Side-chain edits to a minibinder against a DUF866-domain protein

The target was a DUF866-domain-containing protein from the leotiomyceta fungi, and the sequence used may represent only one domain of it.

Target sequence: MLALTLTAELNGVTDLAPIDTEDSPFYYTFKVQCTSCREVHPNWVSVSRFEQNEREHSATIKEAPKAYTHSDTPKAQKIIEFDCRGLEFVEFKPDGEWKATGIESNTKFDAIDLTEGDWYDYDEKAGEEVSIQGQKWEIKRS

Starting minibinder, 76 residues: NPARLFFMGGYPVVAESEAELEILDSFARRLEEAESEEEIEEVEEEIRERYAGDEFKLSQLLEVVEDRKEELRARQ

Structure prediction before any mutation:
Amino acid sequence: MLALTLTAELNGVTDLAPIDTEDSPFYYTFKVQCTSCREVHPNWVSVSRFEQNEREHSATIKEAPKAYTHSDTPKAQKIIEFDCRGLEFVEFKPDGEWKATGIESNTKFDAIDLTEGDWYDYDEKAGEEVSIQGQKWEIKRS
Amino acid sequence: NPARLFFMGGYPVVAESEAELEILDSFARRLEEAESEEEIEEVEEEIRERYAGDEFKLSQLLEVVEDRKEELRARQ
């Protein structure tokens, strides 16, 4: 069992999570390594919780993602757990749309793009700038 | 465009295009319908020929082939 973890500085927001519903599935994008031959596949591979392939398959990601919660000192937190026979998932790219909630205002941010580095926005209700900074993604045995 | 995972007998195989998905689906069907190791080995030969030089894909597909052979042996 492997876990995807995030460590990030959240300012003014909490509950950072992918937008991942049956109607709007999130595609988790990884680099993968074959456990037998030890080669890393040259192309990114994406995995969805909801899309079915044409054949019977083992579920790679069974449970909904956990939200990353704000803390005064950024800590590593698990986002998803997954298992995939014959492959190791060795790198993650945060493609897709993410959501978060304003800590004091409860403002919903639901078009967050994490692929270009730090993210900044303005919380109109709170009257303050918010941000997600210094993201670090790690894949670890859990 | 990222590649996709195509599952054959519970094993993931990376598929890089719709055309490749059709090829893999054909192999999957033939392996499922095979009633002897001889029939599986015919599919294996085609897999080895098509993916010659592609160690990643061969490793994935040959795991499926071996698993299917073991399933047939277990029916005896």
């Amino acid at each position: 069992m492997l876990a995807l973890t995030l460590t990030a500085e959240l300012n003014g927001v909490t509950d950072l999570a992918p937008i991942d519903t049956e109607d709007s599935p999130f595609y988790y994008t990884f680099k993968v390594q074959c456990t037998s031959c030890r080669e890393v596949h040259p192309n990114w591979v994406s995995v969805s919780r909801f899309e079915q392939n044409e054949r019977e398959h083992s579920a790679t990601i069974k449970e909904a993602p956990k939200a990353y919660t704000h803390s005064d000192t950024p800590k590593a937190q698990k986002i998803i757990e997954f298992d995939c026979r014959g492959l190791e998932f060795v790198e993650f790219k945060p493609d897709g749309e993410w959501k978060a909630t304003g800590i004091e205002s409860n403002t919903k941010f639901d078009a967050i793009d994490l692929t270009e580095g730090d993210w900044y926005d303005y919380d109109e209700k709170a009257g303050e700038e918010v941000s997600i900074q210094g993201q670090k993604w790690e894949i670890k045995r859990s | 465009n990222p590649a996709r995972l195509f599952f054959m007998g519970g094993y993931p195989v990376v598929a890089e295009s719709e055309a490749e998905l059709e090829i893999l689906d054909s192999f999957a069907r033939r392996l499922e319908e095979a009633e002897s190791e001889e029939e599986i080995e015919e599919v294996e030969e085609e897999i080895r020929e098509r993916y010659a030089g592609d160690e990643f894909k061969l490793s994935q597909l040959l795991e499926v082939v071996e698993d299917r052979k073991e399933e047939l042996r277990a029916r005896q």

The site on the target combined hydrophobic strand residues (Val45, Val47 and Leu87) with loops bearing Cys37, Glu39, His41, Arg55 and Arg85. The binder met it chiefly with two strands and its first and third helices. All structures and binding outcomes described here were computed rather than measured. Each design applied its edits to the running best, initially the starting minibinder.

1. V14F and F56N changed Val14 in the binder's second strand, which lay against the target's His41 and Val45, and Phe56 in its third helix, which nestled among the target's Gln33, Cys34, Glu39, Val40, His41 and Leu87. By the model, this design was far less likely to bind. It could not be placed reliably on the target. Crowding at position 14, loss of the ring at 56, or both may have been responsible.

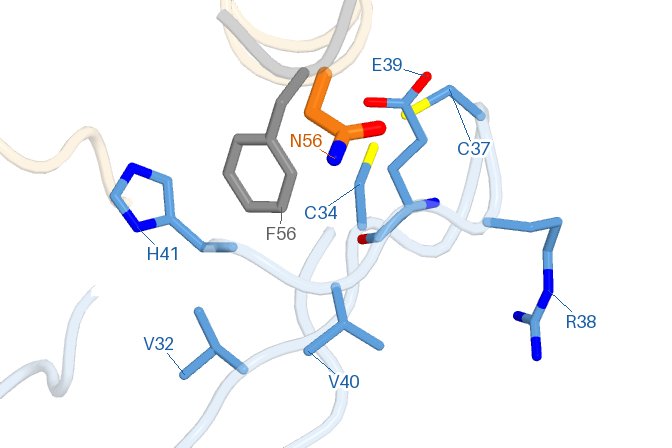
F56N, laid onto the earlier pose, with the old side chain gray, the new one orange and target residues including Cys34, Val40 and His41 blue. Each close-up shows one of several predicted models, with close polar atoms joined by dashes; the discussion ignores those that don't recur across predictions.

2. L5F, Y11K, E16L and A28R replaced residues that had, respectively, touched the target's Val45 and Val47, hydrogen-bonded to its Arg85, hydrogen-bonded to its His41 and Asn43, and rested against its Arg55. The result was a poorer predicted binder. The new Phe5 also reached the target's Cys84, Leu87 and Phe89, but the binder's Lys11 and Arg28 found no lasting partner, and its Leu16 merely leaned on target Asn43. The lost hydrogen bonds may have outweighed the added packing.

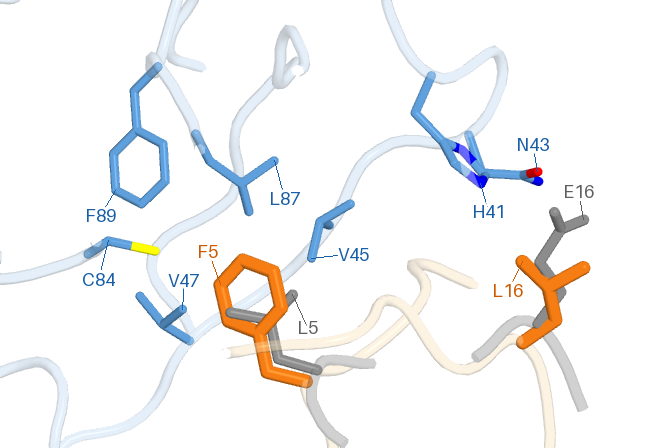
L5F and E16L, with target His41, Asn43, Val45, Val47 and Phe89.

3. P2E, A3Q, P12V and E16Y came next. The binder's Pro2 and Ala3 had met the target's Trp44 and Ser46, while positions 12 and 16 had engaged, respectively, the target's Cys84, Arg85 and Leu87 and its His41 and Asn43. The edits were predicted to diminish binding greatly. Binder Gln3 hydrogen-bonded to target His41 and binder Val12 to the backbone of target Arg85, but position 2 disengaged. The loss of hydrogen bonds at position 16, and between position 3 and target Trp44, plausibly contributed.

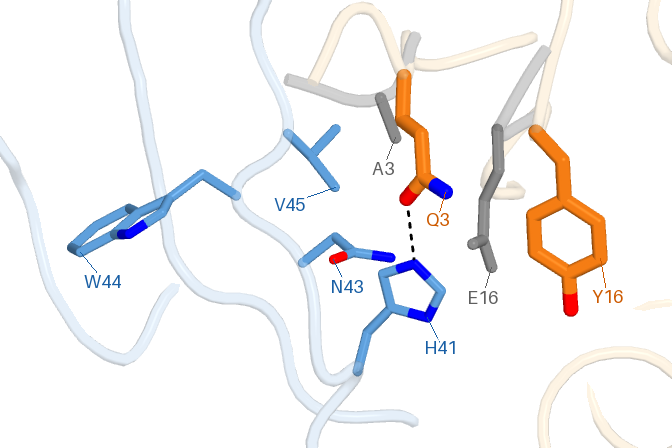
A3Q and E16Y beside target His41, Asn43, Trp44 and Val45.

4. Of the binder residues changed by V13I, V14I, S59K and Q60T, Val13 had no regular partner, Val14 touched target His41 and Val45, Ser59 touched target Cys37, and Gln60 grazed target Leu87. This design was expected to be a weaker binder. Its Ile14 kept both neighbours, whereas its Lys59 and Glu55 lost touch with target Cys37, suggesting a looser hold on that loop.

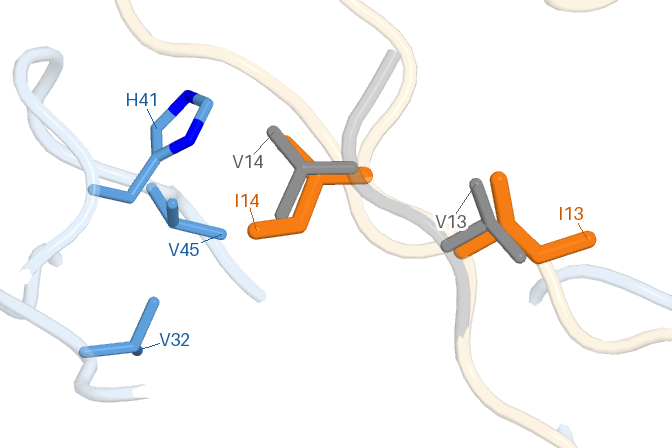
V14I and V13I, with target Val32, His41 and Val45.

5. F6N and Y11S removed two aromatic rings from the binder's strands. The first had lain against target Arg55, and the second against target Arg85, with a hydrogen bond as well. Binding became less likely, by the model. Binder Asn6 only skimmed the target, and binder Ser11 retained a hydrogen bond but no packing. Small polar groups probably could not replace the broad surface that a ring offers an arginine.

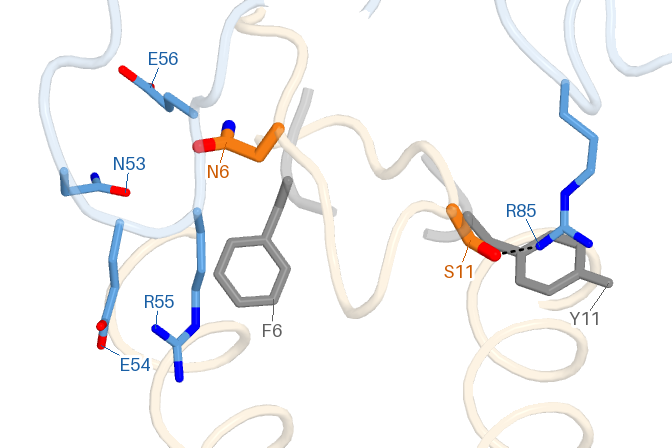
F6N and Y11S near target Asn53, Arg55, Glu56 and Arg85.

6. P12A altered the second-strand proline that touched the target's Cys84, Arg85 and Leu87, and E55K reversed a third-helix charge beside the target's Cys37 and Glu39. Together they were predicted to boost binding, and the design became the running best. Alanine, unlike proline, has a backbone NH, and binder Ala12 formed a backbone hydrogen bond with target Arg85. Binder Lys55 made a salt bridge to target Glu39, where two acids had been neighbours. Either change could explain the gain.

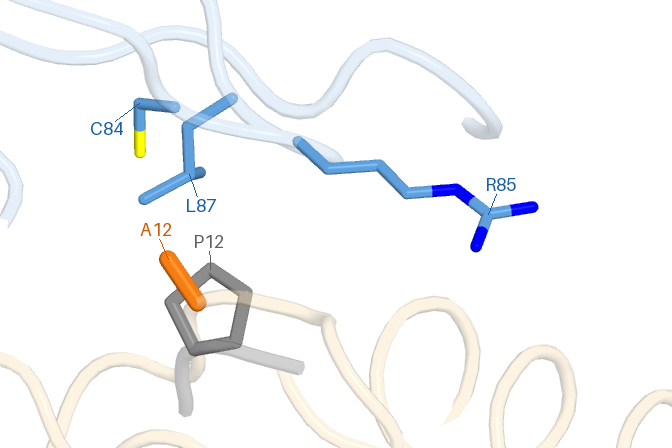
P12A with target Cys84, Arg85 and Leu87.

7. V14H and K55I replaced the valine against target His41 and Val45 and the lysine paired with target Glu39. This was a much poorer predicted binder than design 6. No dependable complex emerged, so the cause remained uncertain, although histidine may have been too large or polar for the valine's place, and isoleucine cannot form a salt bridge.

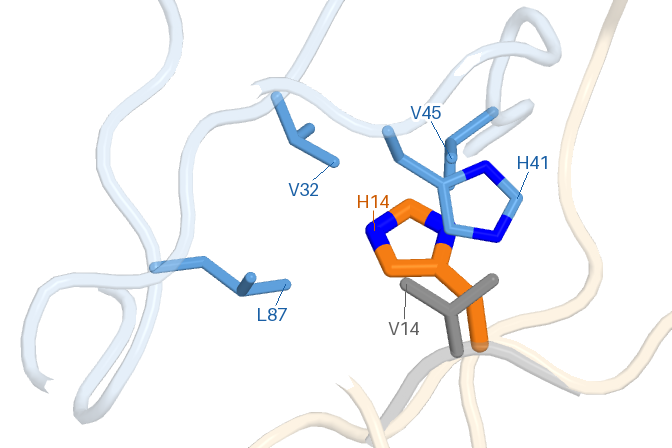
V14H, laid onto the earlier pose, among target Val32, His41, Val45 and Leu87.

8. P2L, A3W, Y11E and E32R involved the binder's contacts with the target's Trp44 (positions 2 and 3), Ser46 (3), Arg85 (11) and Arg55 (32). The design was expected to be a far weaker binder. Its Trp3 spread over target His41, Asn43 and Val45 but lost the backbone bond to target Trp44. Its Glu11 scarcely reached target Arg85, and its Arg32 paired with target Glu56. Reduced contact with both target arginines was a likely cost.

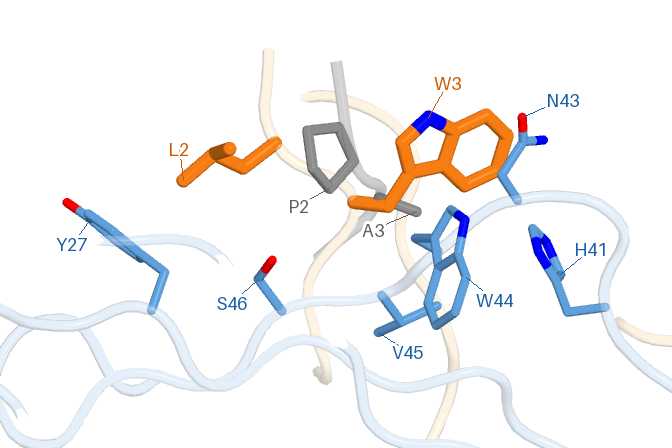
A3W and P2L, with target Tyr27, His41, Asn43, Trp44 and Val45.

9. A19E, E49Q, R50F and Q60A fell in the binder's helices, and of the old residues only Gln60 even brushed the target, at Cys34 and Leu87. The edits were predicted to diminish binding. None of the new residues held a contact, and a salt bridge from binder Arg4 to target Glu56 disappeared, but the contacts offered no clear explanation.

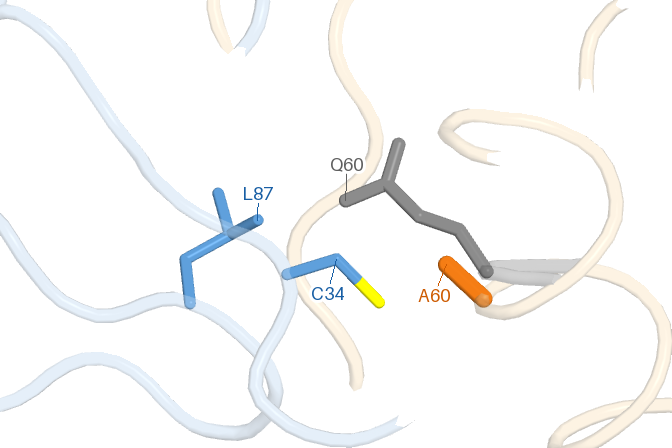
Q60A near target Cys34 and Leu87.

10. P2D and A3T changed the segment that met target Trp44 and Ser46, while F7Y and G10D changed residues at the fringes of the target's Thr60 and Arg85, respectively. By the model, the design was about as likely to bind as design 6, which remained the running best. Binder Thr3 and Tyr7 hydrogen-bonded to target Asn43 and Thr60, and binder Asp10 formed a salt bridge with target Arg85. Losses elsewhere, including the bond from binder Glu16 to target Asn43, may have cancelled these gains.

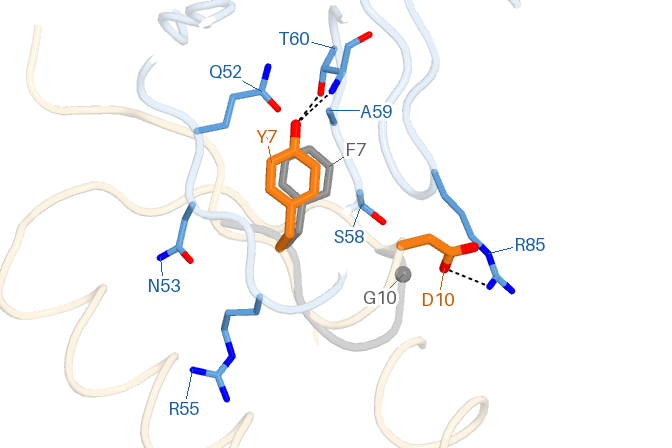
F7Y and G10D, with target Arg55, Thr60 and Arg85.

11. N1P and E49Q changed residues without stable contacts, while S59Y and Q60S changed the serine against target Cys37 and the glutamine grazing target Cys34 and Leu87. Expected to be a stronger binder, this design became the running best. Its Tyr59 lay on target Cys37 and its Phe56 added target Val32 and Gln33, although its Lys55 lost the salt bridge. The larger ring may have covered the loop more fully, but its contribution was not isolated.

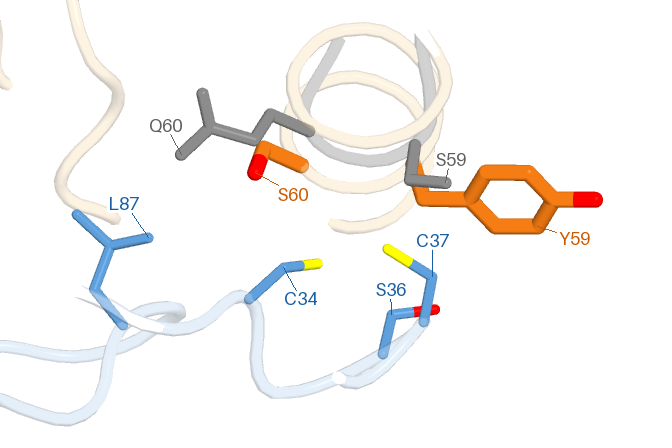
S59Y and Q60S beside target Cys34, Ser36, Cys37 and Leu87.

12. Y11W changed the ring against target Arg85 and Gly86. E16Y, D25W and E63N removed acids bonded, respectively, to the target's His41 and Asn43, its Arg55 and its Thr35. Predicted binding was sharply diminished. Binder Trp11 kept its neighbours, but binder Trp25 lay on target Arg55 without a salt bridge, and positions 16 and 63 retained only glancing contact. The missing polar bonds were the likeliest cause.

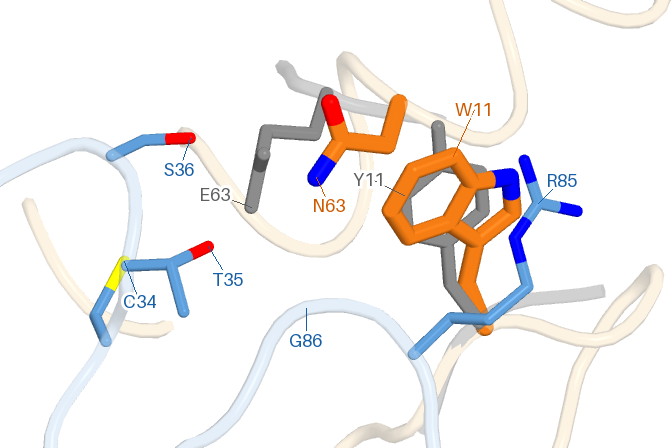
Y11W and E63N, with target Thr35, Ser36, Arg85 and Gly86.

13. A12P restored proline where alanine had bonded to the backbone of target Arg85, and Y59N replaced the ring on target Cys37. The model rated the design far less likely to bind. Both new residues still touched the target, but the backbone bond was gone, and binder Glu63 lost target Thr35 and Ser36. Proline's missing NH and asparagine's smaller surface could both have mattered.

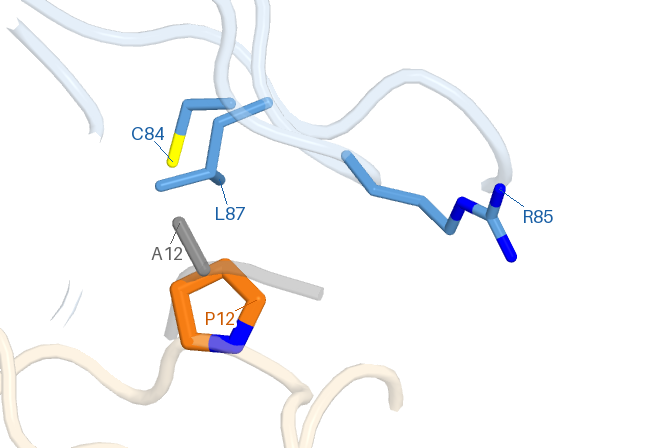
A12P against target Cys84, Arg85 and Leu87.

14. F7W, S36T, Y59G and E63D were made together. In the binder, Phe7 had skimmed target Arg55 and Thr60, Ser36 had no lasting contact, Tyr59 covered target Cys37, and Glu63 engaged target Thr35 and Ser36. A poorer predicted binder resulted. Its Trp7 gained packing and a hydrogen bond to the backbone of target Ser58, and its Asp63 bonded to target Ser36. However, positions 55 and 59 no longer packed against target Cys37, which may have cost more.

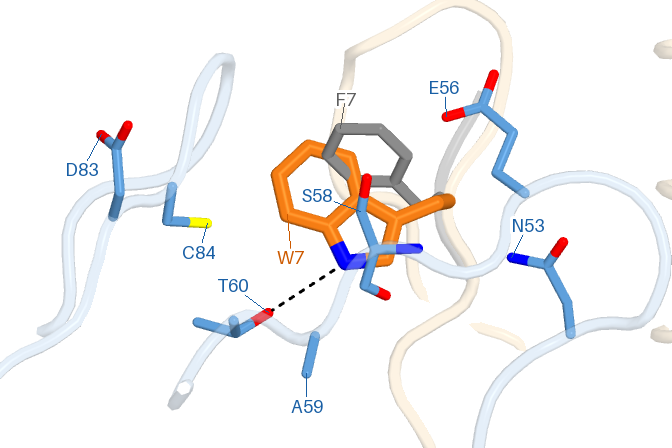
F7W near target Glu56, Ser58 and Thr60.

15. P2H and L5W replaced residues lying, respectively, on the target's Trp44 and on its Val45, Val47 and Phe89, while R29E and K57S replaced residues brushing its Arg55 and His41. The design was expected to be a much weaker binder. Its His2 and Trp5 actually gained contacts, although its Glu16 lost the bond to target Asn43. The contacts did not account for so large a decline.

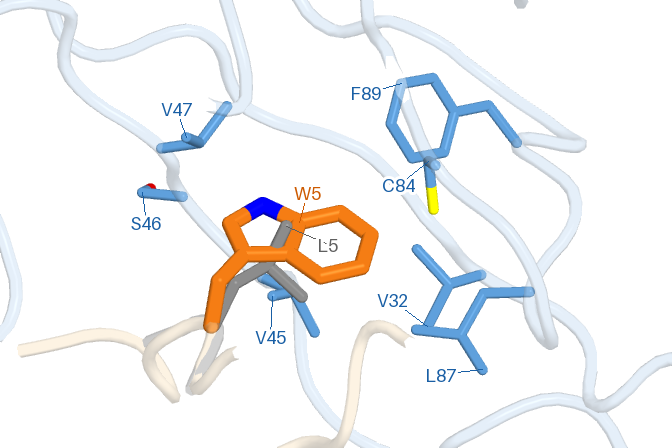
L5W among target Val45, Val47, Cys84 and Phe89.

16. R4Q, G10E, V14N and E18K replaced an arginine bonded to target Gln52, a glycine grazing target Arg85, the valine against target His41 and Val45, and a glutamate without a regular partner. Binding was far less likely, by the model, and no trustworthy arrangement was found. A polar amide at position 14 may have suited the hydrophobic contact poorly, though the other edits could have contributed.

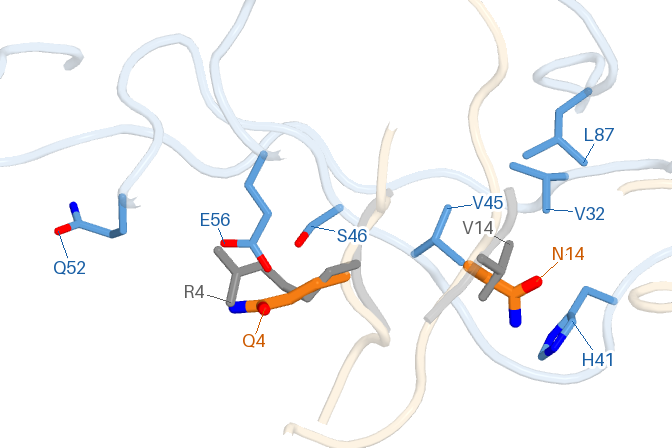
V14N and R4Q, with target His41, Val45 and Gln52.

Design 11 was the best overall and a far better predicted binder than the start, with a confidently modelled interface. It carried P12A and E55K from design 6, together with N1P, E49Q, S59Y and Q60S.

Final sequence: PPARLFFMGGYAVVAESEAELEILDSFARRLEEAESEEEIEEVEEEIRQRYAGDKFKLYSLLEVVEDRKEELRARQ

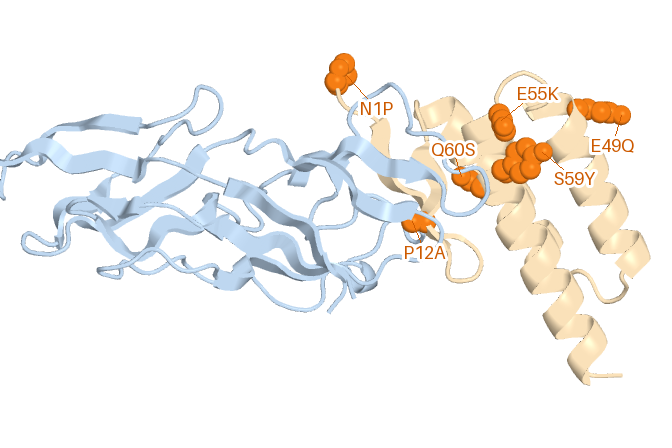
The final complex, with the target pale blue, the binder pale orange and side chains that differ from the start as orange spheres.

Because edits always came in groups, the preferences at single positions remained inferences. The predictions favored backbone hydrogen bonds from binder Ala3 to target Trp44 and Ser46, and from binder Ala12 to target Arg85. They favored modest aliphatic side chains, Leu5 and Val14, over the patch around target Val45. Binder aromatics supplied much of the remaining packing: Phe56 between target Cys34, His41 and Leu87, Tyr59 on target Cys37, and Phe6 and Tyr11 on the two target arginines. The favored designs also kept acids at binder positions 25 and 32 for target Arg55, at 16 for target His41 and Asn43, and at 63 for target Thr35 and Ser36.

The predictions argued against proline at binder position 12, larger or polar residues at 14, and the removal of these rings and acids. Extra bulk at positions 3, 5 or 7 added contacts, but never yielded a better predicted binder in the combinations tried.